Mutating an antibody Fv against a Bradyrhizobium PepSY domain

The starting design was an antibody Fv modelled against a PepSY domain-containing protein from an unclassified Bradyrhizobium. All structures and binding effects described here came from computation, not experiment.

Target sequence, possibly a single domain of the protein: MPAAAGDHDKGAPDAVRRAVEAGEIRSLADILASLRGKLPGEIAGVEIERARGRWIYEFRLIDDKGRLYEAHVDARSGEIERIKEK

Starting design: VH: QVQLVQSGAEVKKPGASVKVSCKASGYTLTSRFSNWVRQAPGQGLEWMGWIGLRSGKTNYAQKVQGRVTMTADTSTSTAYMDLRSLRSDDTAVYYCARRPREDEPISLMAMVVWGQGTTVTVSS VL: DIVMTQTPLSLSVTPGQPASISCKSSQSYSEKIYIPLLYWYLQKPGQPPQLLIYEISTRFSGVPDRFSGSGSGTDFTLKISRVEAEDVGIYYCMQLRDFLFTFGQGTKVEIK

Folding the sequences together gives this model.
């Protein structure tokens, strides 16, 4: 397992950037375009994490009734893995 | 033509309250969220909070938490921002801003349509 | 504790020359990395702000193609390929993160 970043705080965002540049994952802009109309509500936050060897975009969502959701999207494939009301 | 119309300028003394209104027409009637942003003279933009127009759910910036109340009247498509315990550093132009609900590529509660601004002056 | 840092805070540009504005979001490293949803606004003198770029790189309707946005992670850039007189004003980046909006300090662009 290669080390993704050095000892700098900037290393973690650089790892995501490098993964996009290398084609290992899709950029946030590309993922957002592919998800249009598929999520419940409006996106109000995004995180990315590495889990079980994969990068996962996590979207925080709010609909017009004020309900909150979290959606997990595989950053390589763009597949929605789950949506959970919070 | 102008699709978000705000109430007129206010002059207040420290300790008072101000309530600014923001009424929508046209395609902005369909907005789901309204933001409030202020700008002190010669300063940058400062987000104050948003309100879900149907839900009444609010989220406020930490700096104004406890002094601000945002409300909405869906029947008139009007949002309100009430700021209490005014101080001289609350002197600013106050803007409302909304994203119309339509088949637009813009996701989120982004600020697309802005009101003309309401000048609030707090002086002794 | 979200902070957006713009550089430079002012630019004086000869007409027809390019301009570039940087915006950096504060971030702490962990298993989760917050990704700013990033926007650019222009506030012309005496006017409310107007949207230029949303979702990092997408131009809003009617915005000339001399404006472009780019970036990833926490580092973002607005470029104007050829500055025109109507481009003067104050440029703000803004992020949406965890239901909160945060503006940068602004970059004043002037013609010299």
């Amino acid at each position: 397992m290669p080390a993704a970043a050095g000892d700098h705080d900037k290393g973690a965002p650089d790892a995501v950037r490098r993964a996009v540049e290398a084609g290992e994952i899709r950029s946030l802009a590309d993922i957002l375009a592919s998800l249009r109309g598929k999520l419940p509500g409006e996106i109000a936050g995004v995180e990315i994490e590495r889990a079980r060897g994969r990068w996962i975009y996590e979207f925080r969502l709010i609909d017009d009734k004020g309900r909150l959701y979290e959606a997990h999207v595989d950053a390589r494939s763009g597949e929605i893995e789950r949506i959970k009301e919070k | 033509q102008v699709q978000l119309v705000q109430s007129g300028a206010e002059v207040k003394k420290p300790g008072a309250s101000v309530k600014v209104s923001c009424k929508a027409s046209g395609y902005t009637l369909t907005s789901r969220f309204s933001n409030w942003v202020r700008q002190a003279p010669g300063q940058g933009l400062e987000w104050m909070g948003w309100i879900g127009l149907r839900s009444g759910k609010t989220n406020y910036a930490q700096k104004v938490q406890g002094r601000v109340t945002m409300t909405a009247d869906t029947s008139t498509s009007t949002a309100y921002m009430d700021l209490r315990s005014l101080r001289s550093d609350d002197t600013a132009v106050y803007y409302c801003a909304r994203r119309p609900r339509e088949d637009e590529p813009i996701s989120l509660m982004a600020m697309v349509v802005w009101g003309q601004g309401t000048t609030v002056t707090v002086s002794s | 504790d979200i902070v957006m840092t713009q550089t430079p805070l002012s630019l004086s540009v000869t007409p027809g020359q390019p301009a570039s504005i940087s915006c950096k979001s504060s971030q702490s490293y962990s298993e989760k990395i917050y990704i700013p949803l990033l926007y650019w606004y222009l506030q012309k003198p005496g006017q409310p702000p107007q949207l230029l770029i949303y979702e990092i790189s997408t131009r809003f309707s009617g915005v000339p193609d001399r404006f472009s946005g780019s970036g990833s992670g926490t580092d973002f850039t607005l470029k104007i390929s050829r500055v025109e007189a109507e481009d003067v004003g104050i440029y703000y980046c803004m992020q949406l993160r965890d239901f909160l909006f945060t503006f940068g300090q602004g970059t004043k662009v002037e013609i010299k």

Numbering runs sequentially along each chain, without an antibody scheme. The Fv sat across the target's strands, with light-chain I33 and I35 in CDR-L1 hydrogen bonded, backbone to backbone, to target I48 and V46. CDR-L3 met target A44, and CDR-L2 rested against the helix bearing target L28 and L32. Heavy-chain arginines formed salt bridges with target E42 and D64.

Each candidate was made from, and compared with, the best design so far, called the reference. Mutations were carried forward only where stated.

1. Light-chain D98S and F99W, both in CDR-L3, were predicted to weaken binding. The serine gave up the aspartate's salt bridge to target R60 and backbone hydrogen bond to target A44. The tryptophan still met target A44 and R60, but lacked the phenylalanine's packing against target I62 and L68. Either loss could have mattered.

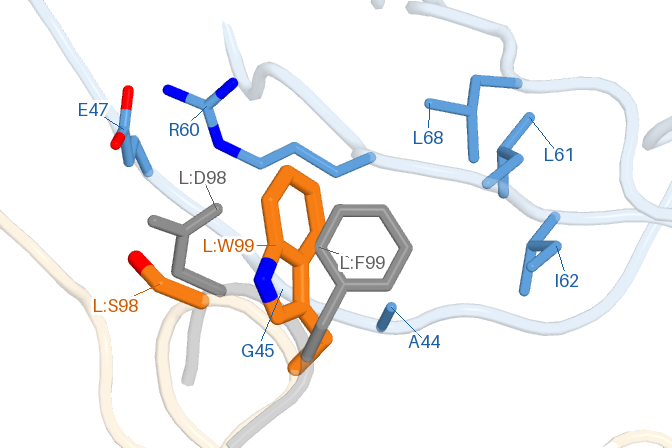
Light-chain F99W and D98S beside target A44, R60, I62 and L68, with old side chains gray, new ones orange and target residues blue. Each close-up shows one of several predicted models, with close polar atoms joined by dashes; some don't hold up in repeat predictions, and the text doesn't count them.

2. With light-chain I33M and L37F in CDR-L1, the candidate was predicted to bind more weakly. Both positions kept their partners, while the methionine also reached target V16 and W55, and the phenylalanine target L28 and L32. The broader hydrophobic contact did not explain the result.

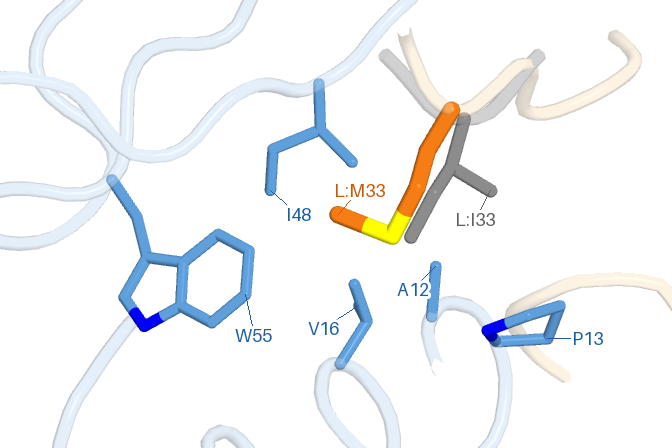
Light-chain I33M among target A12, V16, I48 and W55.

3. Light-chain F99I, alone in CDR-L3, gave weaker predicted binding. Isoleucine preserved the backbone hydrogen bond and packing at target A44 but lost target R60, I62 and L68, although light-chain I35 gained contact with target Y57. The flat phenyl ring probably spanned a surface that the shorter, branched side chain could not.

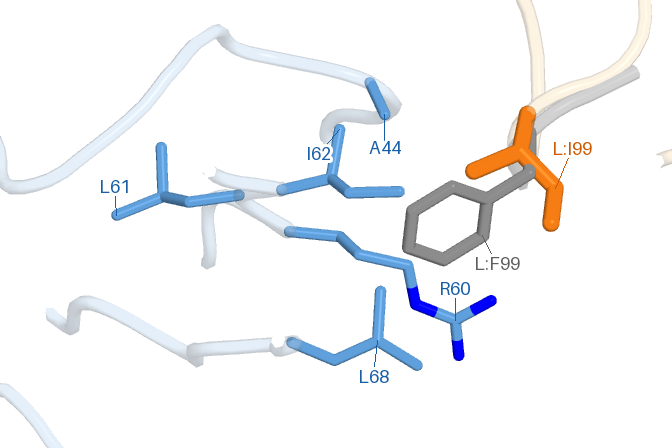
Light-chain F99I with target A44, R60, I62 and L68.

4. The candidate carrying heavy-chain P105E in CDR-H3 was predicted to bind more tightly and became the reference. Both residues made a backbone hydrogen bond to target R36, so direct contacts did not account for the gain. A negative charge near that arginine may have helped, as may freeing the loop from proline's constraint.

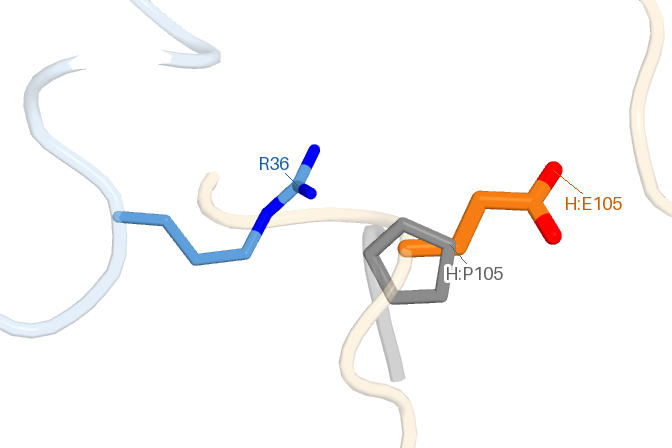
Heavy-chain P105E beside target R36.

5. Heavy-chain R99T and S107Y in CDR-H3 weakened predicted binding. The threonine had no stable partner in place of the arginine's salt bridge to target E42. The tyrosine lay against target G37 without the serine's backbone hydrogen bond to target I43. Heavy-chain M109 also lost its bond to that residue, and light-chain I35 lost contact with target E47. CDR-H3 may have been displaced, but neither mutation could be singled out.

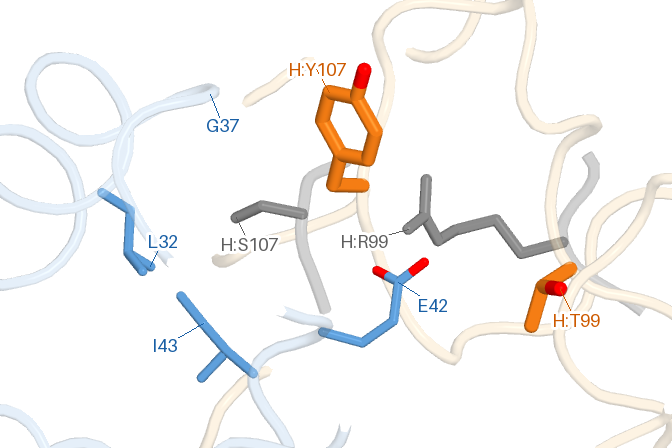
Heavy-chain S107Y and R99T with target L32, G37, E42 and I43.

6. Pairing heavy-chain E105D in CDR-H3 with light-chain D98Y in CDR-L3 produced a candidate predicted to bind more weakly. The shorter acid kept its backbone hydrogen bond to target R36. The tyrosine exchanged the salt bridge with target R60 for packing against it and a hydrogen bond to target E47. Elsewhere, light-chain I56 met target L28 and heavy-chain K57 left target G66. Losing the charge pair was one plausible cost.

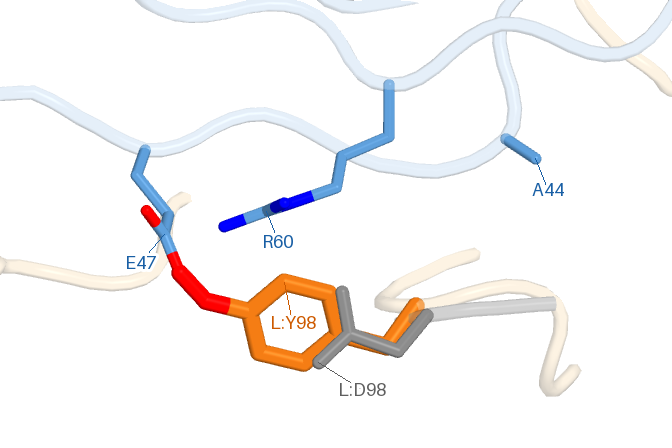
Light-chain D98Y near target A44, E47 and R60.

7. Predicted binding was far weaker with heavy-chain W50T in CDR-H2 and M109F in CDR-H3. The tryptophan had covered target I62, which threonine did not reach. The phenylalanine touched target E42, A44 and I62 but lacked the methionine's backbone hydrogen bond to target I43. Heavy-chain R54 also lost its salt bridge to target D64, and light-chain F99 its contact with target R60, suggesting a disturbance that spread beyond the mutated sites.

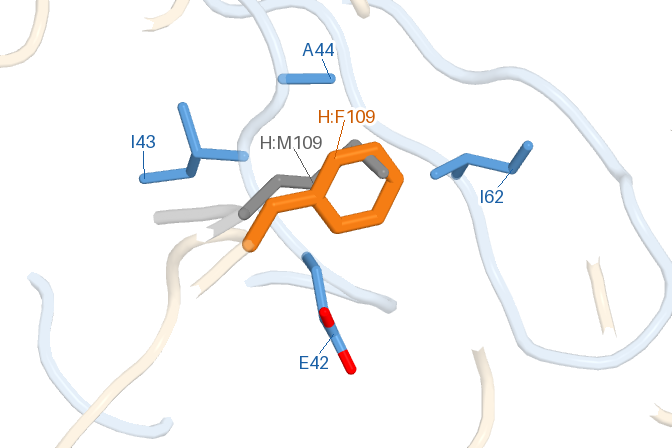
Heavy-chain M109F with target E42, I43, A44 and I62.

8. The candidate with heavy-chain S107M in CDR-H3 and light-chain L96Y in CDR-L3 was predicted to bind much more weakly. The tyrosine kept the leucine's contact with target A44 and added a hydrogen bond, while the methionine found no lasting partner. The Fv shifted, losing backbone hydrogen bonds from heavy-chain positions 107 and 109 to target I43 and from light-chain I35 to target V46. The added bulk may have pushed the loops off the strand.

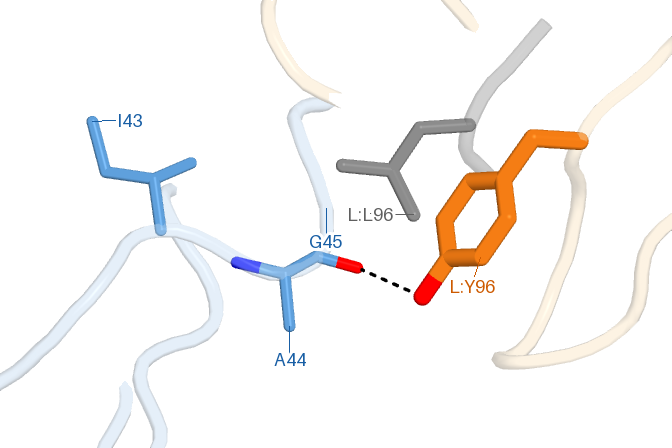
Light-chain L96Y beside target I43, A44 and G45.

9. Light-chain Y34K and L37I in CDR-L1 tightened predicted binding, and both entered the reference. The tyrosine had by then only grazed target V46 and E47, whereas lysine formed a salt bridge with the latter, despite the like charge of nearby target R60. Isoleucine kept target V46 and traded target G45 for L32. Light-chain I35 gained target Y57, and light-chain I56 gained target L28 and A29, while CDR-H3 lost its hydrogen bonds to target I43. Charge pairing and helix packing may together have outweighed that loss.

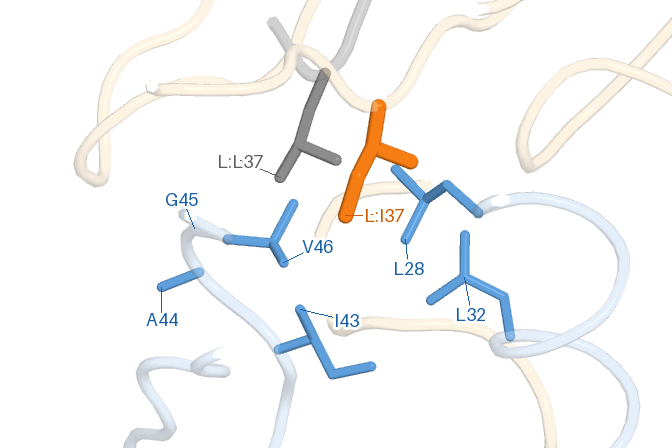
Light-chain L37I among target L28, L32, G45 and V46.

10. Light-chain E55W in CDR-L2 and D98Y in CDR-L3 were predicted to make the Fv bind more weakly. The acids had formed salt bridges with target R36 and R60, respectively. The rings lay against the same arginines without balancing their charge, and light-chain T58 lost its hydrogen bond to target R36. These arginines appeared to prefer acidic partners, though neither mutation was tested alone.

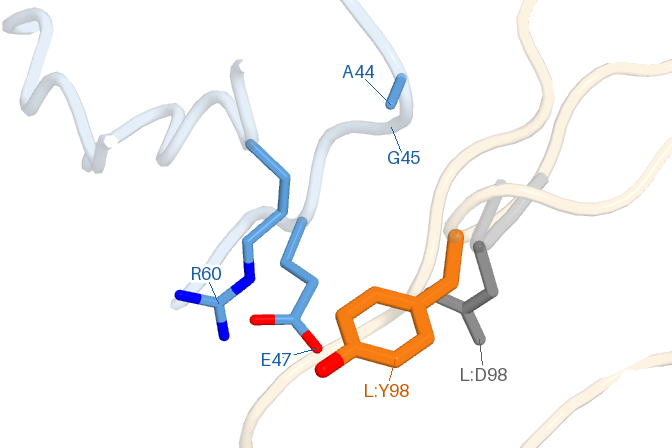
Light-chain D98Y with target A44, G45, E47 and R60.

11. Heavy-chain R32S in CDR-H1 left predicted binding about the same. The arginine had touched target D64 and formed a salt bridge with target E42, and serine did neither. Other heavy-chain arginines around these acids may have made it dispensable.

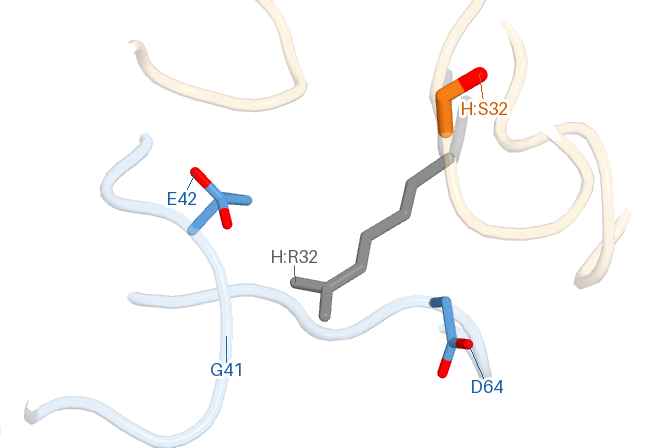
Heavy-chain R32S near target G41, E42 and D64.

12. With heavy-chain L108R in CDR-H3 and light-chain I35L in CDR-L1, the candidate was predicted to bind more tightly and replaced the reference. The arginine kept the backbone hydrogen bond to target E42 and moved its packing to target I43, although it approached the positive target R36. The new leucine retained target L28, I48 and Y57 and the backbone bond to target V46, but no longer packed against that valine. These contacts offered no clear reason for the gain.

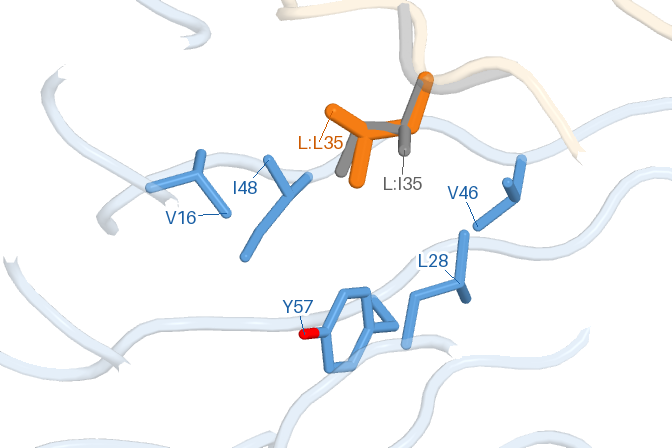
Light-chain I35L among target V16, L28, V46, I48 and Y57.

13. Heavy-chain R99P in CDR-H3 and light-chain Y29F in CDR-L1 made little difference to predicted binding. Neither aromatic residue engaged the target stably. The proline removed a salt bridge to target E42, and heavy-chain R32 lost its own. New contacts, including a salt bridge from light-chain D75 to target R17, may have compensated.

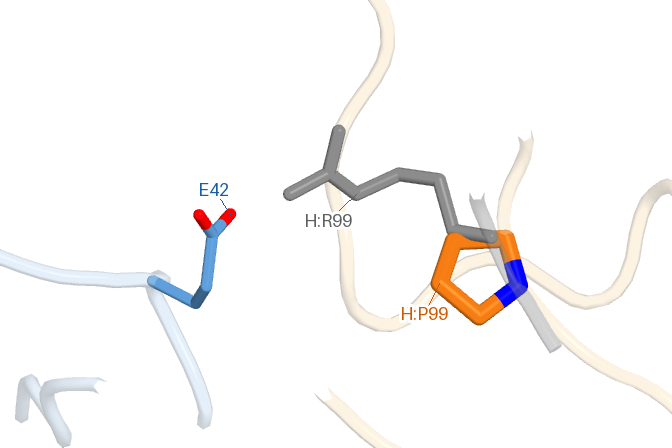
Heavy-chain R99P beside target E42.

14. The candidate with heavy-chain R108K in CDR-H3 was predicted to bind about as tightly as the reference. Lysine preserved the backbone hydrogen bond to target E42 and the packing against target I43, while avoiding the close approach to target R36. Either long, basic side chain seemed to serve.

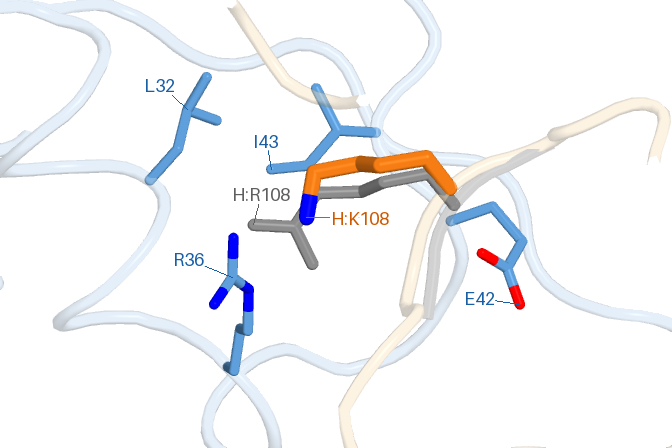
Heavy-chain R108K with target L32, R36, E42 and I43.

15. Heavy-chain E104P in CDR-H3 and light-chain S57V in CDR-L2 left predicted binding essentially unchanged. Neither the glutamate nor the proline had a consistent target partner. Valine settled against target A29, which serine had only brushed, but this small hydrophobic contact apparently added little.

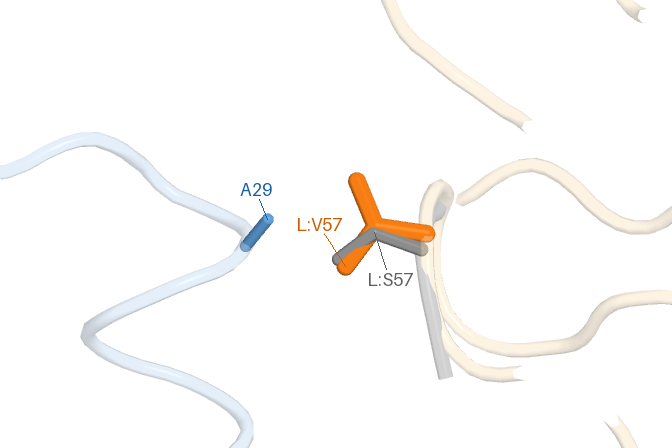
Light-chain S57V beside target A29.

16. Combining heavy-chain R108K with light-chain S57V had no appreciable effect on predicted binding. Valine again met target A29. This time the lysine only skimmed target E42 and I43, which the arginine had held, and light-chain T58 lost its packing against target R36. The interface seemed to tolerate some loosening here.

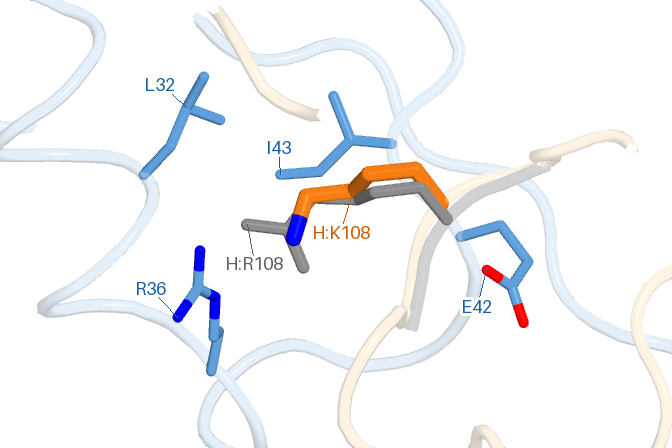
Heavy-chain R108K near target L32, R36, E42 and I43.

17. With light-chain I56N and S57V in CDR-L2, predicted binding stayed roughly level. Asparagine largely gave up the isoleucine's contact with target L28 and A29, while valine covered the latter. Heavy-chain S55 gained a backbone hydrogen bond to target D64. Either the changes offset one another or this helix contact contributed little.

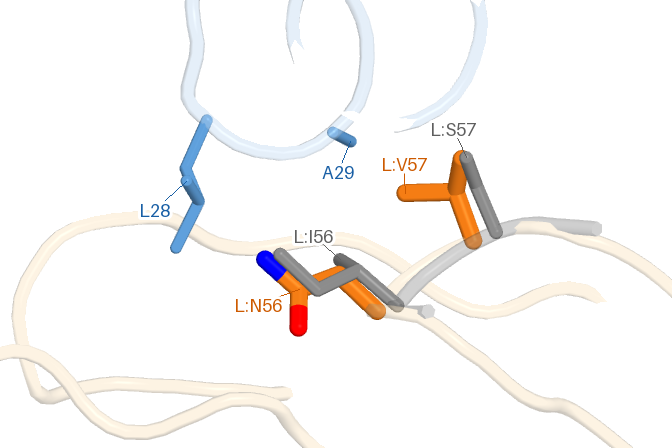
Light-chain I56N and S57V with target L28 and A29.

The best design overall was candidate 12, predicted to bind far more tightly than the start, with a confidently modelled interface. It carried heavy-chain P105E and L108R and light-chain Y34K, I35L and L37I.

Final design: VH: QVQLVQSGAEVKKPGASVKVSCKASGYTLTSRFSNWVRQAPGQGLEWMGWIGLRSGKTNYAQKVQGRVTMTADTSTSTAYMDLRSLRSDDTAVYYCARRPREDEEISRMAMVVWGQGTTVTVSS VL: DIVMTQTPLSLSVTPGQPASISCKSSQSYSEKIKLPILYWYLQKPGQPPQLLIYEISTRFSGVPDRFSGSGSGTDFTLKISRVEAEDVGIYYCMQLRDFLFTFGQGTKVEIK

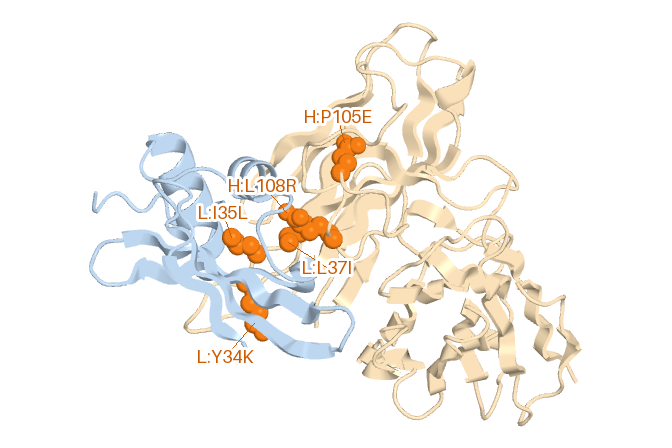
The final complex, with the target pale blue, the binder pale orange and side chains that differ from the start as orange spheres.

The predictions favored a binder that paired its backbone with target A44, V46 and I48, through light-chain positions 99, 35 and 33, and covered the neighboring hydrophobic surface. The clearest side-chain preference was for phenylalanine at light-chain 99, spanning target R60, I62 and L68. Medium-sized aliphatic residues suited light-chain 33, 35 and 37.

Around that core, the predictions favored glutamate at heavy-chain 105 near target R36, acids at light-chain 55 and 98 for target R36 and R60, lysine at light-chain 34 beside target E47, and arginine or lysine at heavy-chain 108. Most of these preferences came from paired mutations and so remained tentative. Individual salt bridges to target E42 and extra packing at target A29 seemed to matter little.

The predictions went against trading those light-chain acids for aromatic rings, and most strongly against candidates that enlarged heavy-chain 107 and light-chain 96 together, or enlarged heavy-chain 109 while removing heavy-chain W50. Side chains that fitted the existing pose generally fared better than larger ones that simply touched more of the target.